# A nanobody interface with an ArsR-type helix-turn-helix protein

The target was an HTH arsR-type domain-containing protein from Acrocarpospora: MPRVNAAPKQSPLEKSQEAQYISIFRALSEPLRLEILSLFDDEGRCACTHLEERLPISKSTISYHIKILYEAGLINIRKEGRFYHYDLRTDVFDYFVPDLLERVRGERSTRV

The starting binder was a nanobody (VHH): QVQLVETGGGLVQAGGSLRLSCVASGGTFRIIMTGWFRQAPGKERDFVAGINSITGTTYYQDSVKGRFTISRDNAKNTVYLQMNSLKPEDTAVYYCKALIARGPTTRSLYSVWGRGTLVTVSS

A model of the two together, with the target as the first chain:
Amino acid sequence: MPRVNAAPKQSPLEKSQEAQYISIFRALSEPLRLEILSLFDDEGRCACTHLEERLPISKSTISYHIKILYEAGLINIRKEGRFYHYDLRTDVFDYFVPDLLERVRGERSTRV
Amino acid sequence: QVQLVETGGGLVQAGGSLRLSCVASGGTFRIIMTGWFRQAPGKERDFVAGINSITGTTYYQDSVKGRFTISRDNAKNTVYLQMNSLKPEDTAVYYCKALIARGPTTRSLYSVWGRGTLVTVSS
């Protein structure tokens, strides 16, 4: 998994990070994937079964979109027995697309 | 409490058409997404088609692409499933399912199922 650099905000985008930006923007350019992100809880967790219970789409479609989020480095996947759980990579979101998670969850950036 | 009611099911000959409706009612709410599922006897409930009520984006199971069309009328809180070129394998109870948001200040999302409508396709 790529490590997010904590370099100063003035730093130019390194070439290695350009591929990450492209992958992240492709992953976020789909309305369903934004809806999936909105279903994570306040701790940044989501069970696979929670998505299946909420979203009125096929399980295979959910899995396809989860894979895209995972490959972009936006979530981690944990297997507990036969069930999958997902965790937001808030460090990745905060570095590459600050404030996006708050905006996707319906909160405006009203805090300082 | 939001309720979903399906209508439009019935008996039809193979090759025929039916239009299902899913009407949502019950208080203040916003529909985020709606989908149609179907359940044949002894089988699990399978996805058929879905629509994002905000963006209009649609999703279809491969076996129904080109034959079924999902659409919405947001003013009536209604989602339709136009089923053409029906086959005996389409015989099932059809259910709608909606992802609902209660009010603009609520992050809580929940889903609700309709009671289903029977579609029988005779050969």

The site combined a helical stretch of the target bearing P31, L32, E35 and L39 with a segment running from E52 through R54 into a loop at P56, I57 and S58. In the starting complex, the binder's M33, F37 and F47 gathered around target P56, CDR2 lay against target residues 30 to 32, and CDR3 reached across target residues 52 to 54.

All structures and changes in binding described here came from computation, not experiment. Residues are numbered sequentially along each chain, without an antibody numbering scheme. Each design was built on the best one so far, called the current lead, and compared with it.

## CDR3 along the target helices

Design 1, T105G/S111A, had a predicted interface that was likely better than that of the starting nanobody. Binder S111 had hydrogen-bonded to the backbone of target E53 and rested against R54, and alanine kept only the R54 contact. Binder T105 had made no steady contact, whereas glycine grazed target G106 and T110. These contacts did not explain the gain, and neither substitution could be credited alone. Both were carried forward.

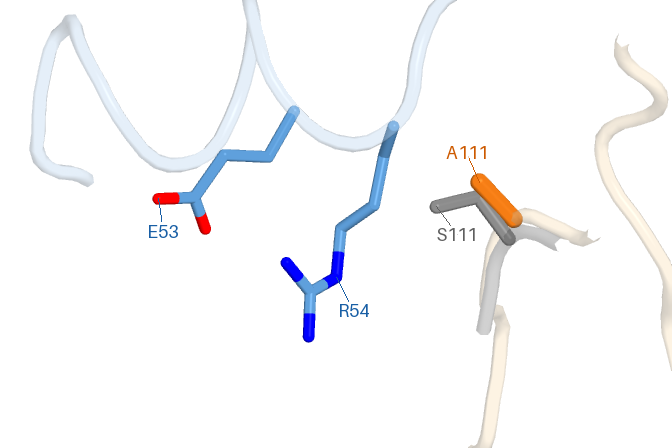
S111A beside target E53 and R54, with the old side chain in gray, the new one in orange and target residues in blue. The close-ups each come from a single predicted structure, whose polar contacts are dashed; the discussion ignores those that don't recur across predictions.

Design 2, L109K, was a probable improvement in modelled binding. Leucine had lain against target L39 and R108. Lysine kept the L39 contact and added a salt bridge to target E35 and a hydrogen bond to S38. It probably suited this spot because its hydrocarbon stem could cover a nonpolar residue while its charged tip reached polar neighbours. Binder L99 also gained contact with target E35, and binder T106 with target L39. This design became the current lead.

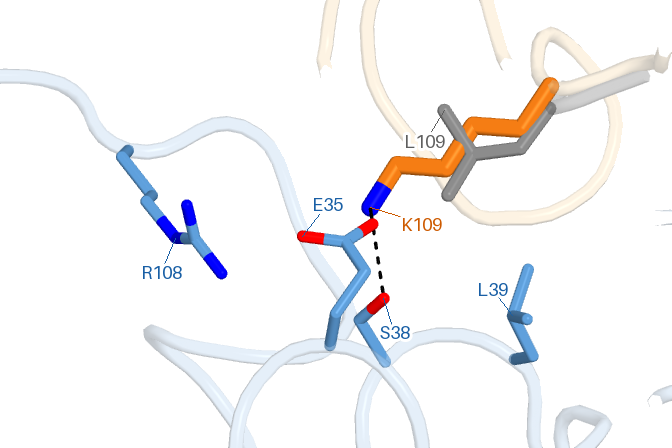
L109K with target E35, S38, L39 and R108.

With T106S, design 3 was predicted to bind about as readily as the current lead. Serine preserved threonine's contact with target L39 and added a hydrogen bond to the backbone of F40, while binder G105 formed a backbone hydrogen bond with target R105. New hydrogen bonds often just replace bonds to water, which may be why these brought no clear benefit. T106 was retained.

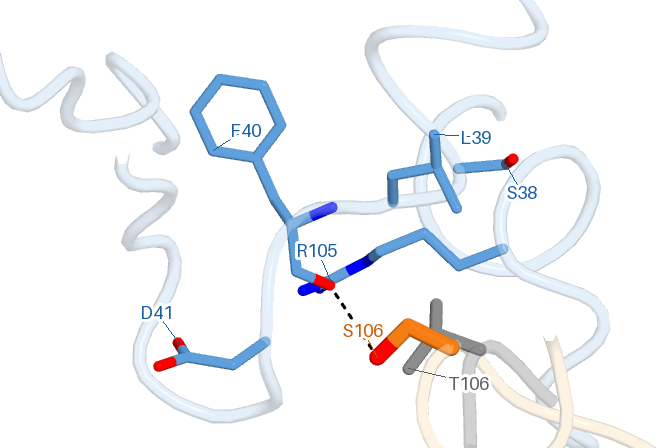
T106S with target S38, L39, F40, D41 and R105.

## CDR2 beside target E30

Design 4, Y59R, was computed to be about equivalent to the current lead. Tyrosine had hydrogen-bonded to target E30 and leaned on L32. Arginine made a salt bridge to E30 but gave up the L32 contact, so the added charge pairing may have been offset by lost packing. The substitution was not kept.

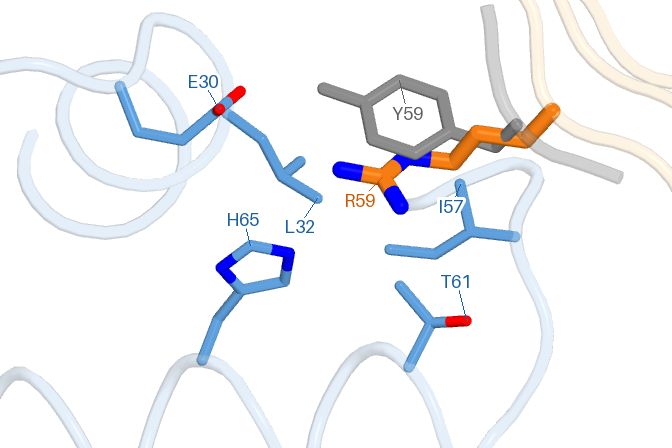
Y59R with target E30, L32, I57, T61 and H65.

## The surface from target P56 to E35

In design 5, K97H, the nanobody's modelled grip on the target loosened greatly. K97, in CDR3, had hydrogen-bonded to the backbones of target E52, E53 and L55 while lying against P56. With histidine, the binder adopted a different pose, in which residue 97 met target F25. Backbone carbonyls exposed at the end of a helix attract a positive group, and the shorter, largely neutral histidine probably could not serve them as lysine had. K97 stayed.

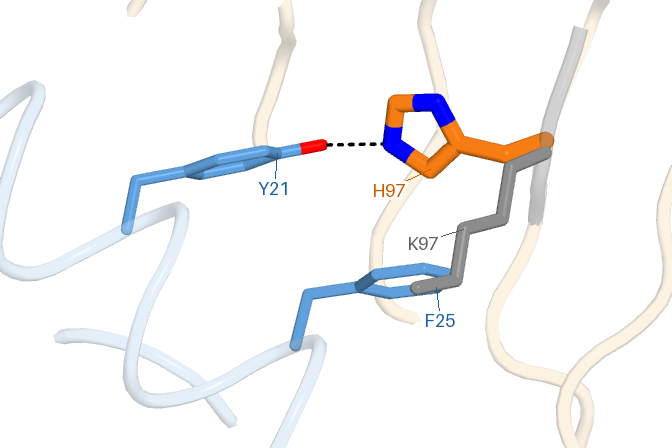
K97H near target Y21 and F25, with the old binder laid onto the new pose.

For design 6, L99I, the prediction was, in a word, worse. This CDR3 leucine had contacted target E35 and R54, whereas isoleucine contacted L39 and P56. The two side chains have the same size and similar hydrophobicity, so the likely cause was shape: isoleucine branches next to the backbone and places its bulk differently. Leucine was retained.

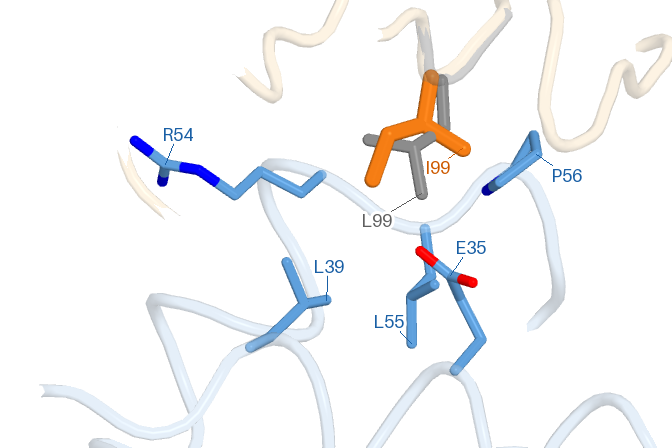
L99I with target E35, L39, R54, L55 and P56.

Design 7, T55I/K97L, had a predicted interface that was likely far worse than the current lead's. Binder T55, in CDR2, had touched target P31, and binder K97 had held the target backbone, but the variant could not be placed reliably on the target. Leucine's side chain cannot donate hydrogen bonds, which made K97L a plausible cause, although the effect of T55I was not separated from it. Both were discarded.

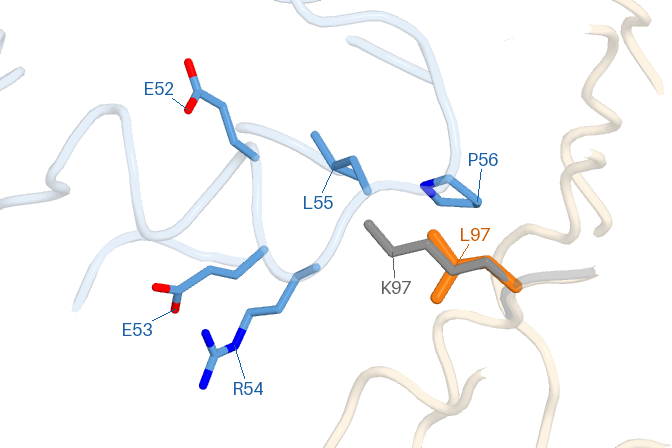
K97L near target residues E52 to P56, with the variant laid onto the earlier design's pose.

Design 8, K109E, was a probable impairment of computed binding. Glutamate still touched target L39, but it lost the hydrogen bond to S38 and put a negative charge beside E35, where lysine had made a salt bridge. Elsewhere, binder T106 lost contact with target L39, and binder R107 gained a hydrogen bond to the backbone of target F40 while approaching the like-charged target R105. Together with design 2, this suggested that position 109 benefited from a charge complementary to E35. Lysine was kept.

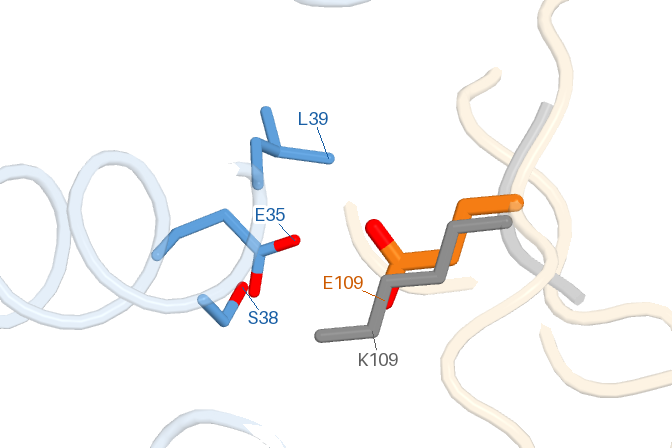
K109E with target E35, S38 and L39.

With G35L in CDR1, design 9 was expected to bind far less readily. Binder G35 had only brushed target P56, and the leucine variant yielded no dependable binding arrangement. A glycine with little contact can still matter for the space it leaves. Here a bulky side chain may have crowded the target loop or disturbed neighbouring binder residues. Glycine was retained.

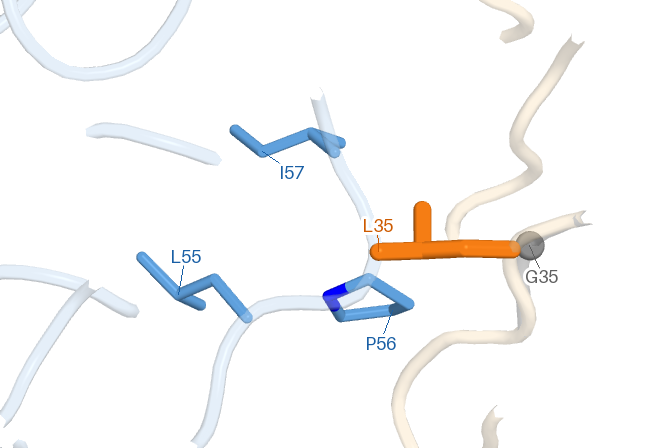
G35L near target L55, P56 and I57, with the variant laid onto the earlier design's pose.

Design 10, G35R/K97R, was computed to be far worse than the current lead. No trustworthy pose emerged to replace the one in which binder G35 sat by target P56 and binder K97 bonded to the adjoining backbone. Crowding at position 35 would fit design 9, but arginine's broad tip might also have fitted poorly at 97 despite preserving the charge. The pair could not distinguish these explanations, and neither substitution was kept.

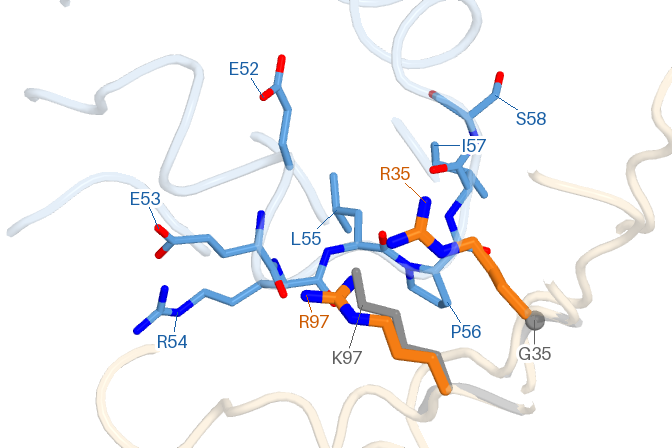
G35R/K97R near target residues E52 to S58, with the variant laid onto the earlier design's pose.

## CDR1 and CDR3 around target E35 and R54

In design 11, I32Y, the predicted grip on the target tightened. Both the old and the new CDR1 side chain lay against target E35. The aromatic ring may have offered a broader surface to the same partner, though the contacts alone did not establish this. In CDR3, K109 gained a backbone hydrogen bond to target R54 and T106 lost its contact with target L39, suggesting a small resettling of the interface. This design became the current lead.

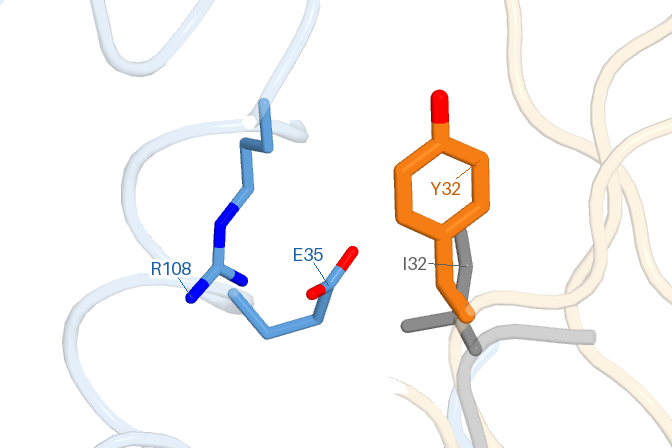
I32Y with target E35 and R108.

The one-word prediction for design 12, Y32I/A111S, was worse. Both substitutions restored starting residues. Isoleucine still touched target E35, and serine regained its hydrogen bond to the backbone of target E53 while staying against R54. However, binder M33 lost contact with target E35, and binder K109 lost its backbone bond to target R54. Design 11 had already favored tyrosine over isoleucine, so the decline did not show that serine itself was harmful. Y32 and A111 remained.

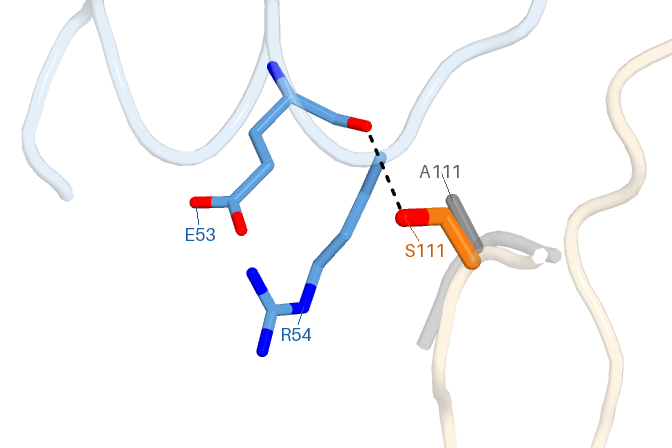
A111S with target E53 and R54.

Design 13, K97S, gave a modelled interface that was likely far poorer than the current lead's. Lysine's hydrogen bonds to the backbones of target E52, E53 and L55 disappeared, along with its packing against R54 and P56. The binder shifted to another pose, with serine against target F25. As with histidine, a polar side chain was not enough, which suggested that the site needed lysine's reach, its charge or both. The substitution was rejected.

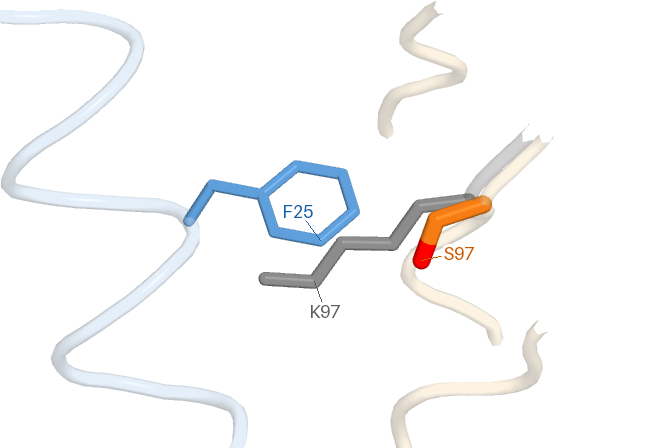
K97S near target F25, with the old binder laid onto the new pose.

Design 14, Y110D, probably made no difference to predicted binding. This CDR3 tyrosine had made only glancing contact with target R54, whereas aspartate formed a salt bridge with it. Charged groups must shed some water to pair, and that cost may have cancelled the attraction. Y110 was retained.

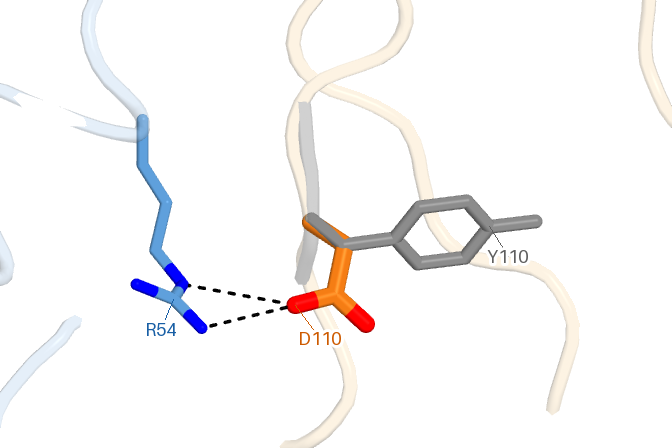
Y110D with target R54.

## The target's C-terminal loop and the adjoining central surface

With R107L in CDR3, design 15 was predicted to bind much as before. Arginine had skimmed target R105 and G106, and leucine settled against target R108 instead. Removing a positive charge near this arginine-rich stretch brought no clear gain, perhaps because the position contributed little with either side chain. The current lead was unchanged.

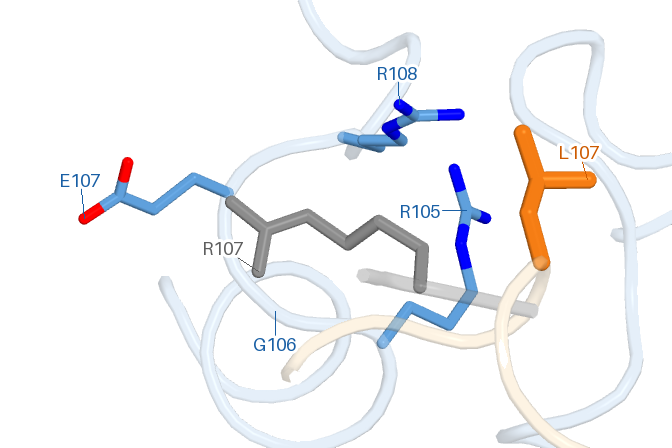
R107L with target R105, G106, E107 and R108.

Design 16 repeated L99I, now alongside binder Y32, and was computed to be far worse than the current lead. Leucine had again rested on target E35 and R54, but this time the isoleucine variant had no reliable placement. Losses in both backgrounds supported a preference for leucine's shape, although the contacts did not explain why the second was larger. L99 stayed.

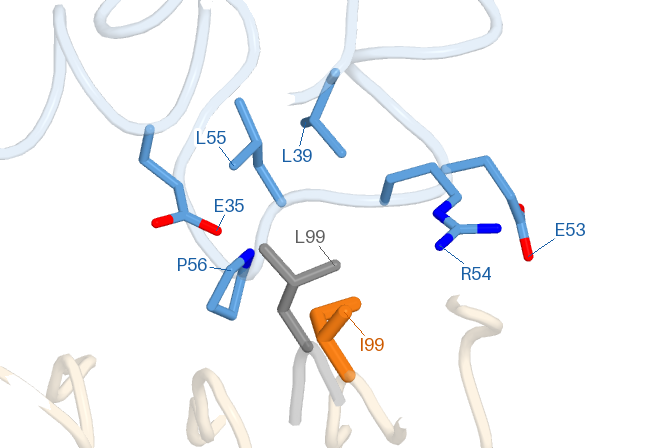
L99I near target E35, L39 and residues E53 to P56.

In design 17, R30S/I54L, the modelled grip neither tightened nor loosened appreciably. Binder R30, in CDR1, had touched target T110, and serine lost that contact. Binder position 54, in CDR2, had no lasting contact as either isoleucine or leucine. Both positions therefore appeared peripheral, and neither substitution was carried forward.

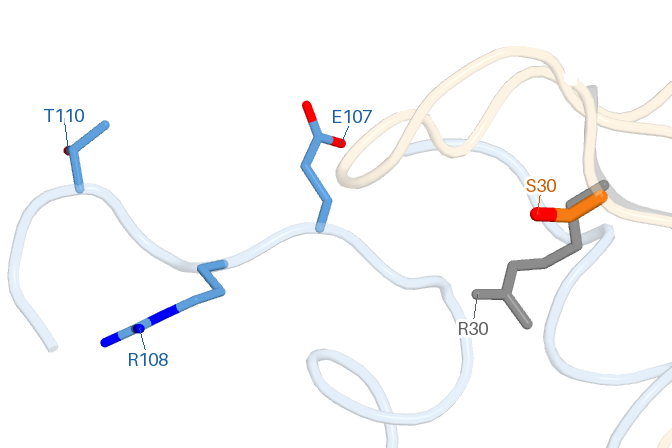
R30S with target E107, R108 and T110.

Summed up in a word, the prediction for design 18, R30M/M33L, was worse. Methionine at binder position 30 lost the contact with target T110. Binder M33 had reached target L32, E35, P56 and I57, and leucine kept all but L32. Because losing the T110 contact had been tolerated in design 17, the likelier cause was that branched leucine could not span the patch as flexible methionine had. M33L was not tested alone, however, and both substitutions were dropped.

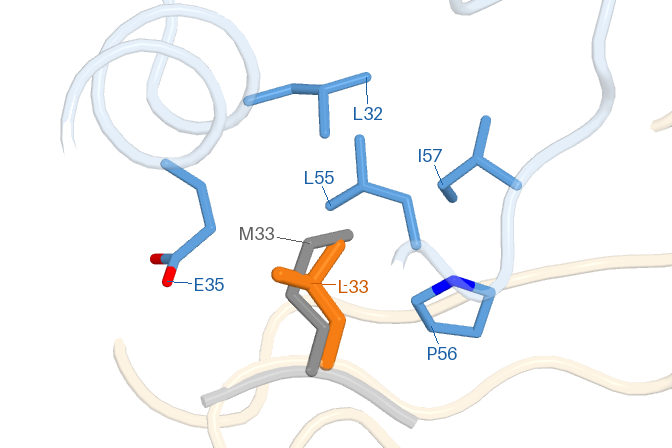
M33L with target L32, E35, L55, P56 and I57.

## The whole interface

The best design overall was design 11, which carried I32Y/T105G/L109K/S111A. It was predicted to bind far better than the starting nanobody, and its interface was modelled with confidence.

Its sequence was: QVQLVETGGGLVQAGGSLRLSCVASGGTFRIYMTGWFRQAPGKERDFVAGINSITGTTYYQDSVKGRFTISRDNAKNTVYLQMNSLKPEDTAVYYCKALIARGPGTRSKYAVWGRGTLVTVSS

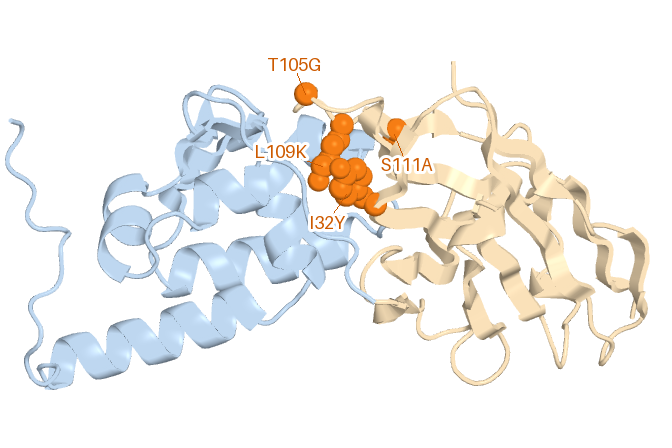
The final complex, with the target in pale blue, the binder in pale orange and the side chains that differ from the start as orange spheres.

The predictions favored a binder that enclosed the target's P56 loop and engaged the helix bearing E35. At the loop, they favored lysine at binder position 97 to bond with the target backbone, glycine at 35, presumably to leave room, and probably methionine at 33. Framework F37 and F47 supplied aromatic packing there, though neither was varied. Around target E35, the preferred binder residues were tyrosine at 32, leucine at 99 and lysine at 109, which paired with that acid while covering target L39. Binder G105 and A111 were supported only as a pair.

The predictions argued against replacing binder K97, adding bulk at 35, putting isoleucine at 99 or placing a negative charge at 109. Extra hydrogen bonds or salt bridges from binder positions 59, 106 and 110 brought no clear advantage. The favored approach was to preserve the close fit around target P56 and to match the surface around target E35 in both shape and charge.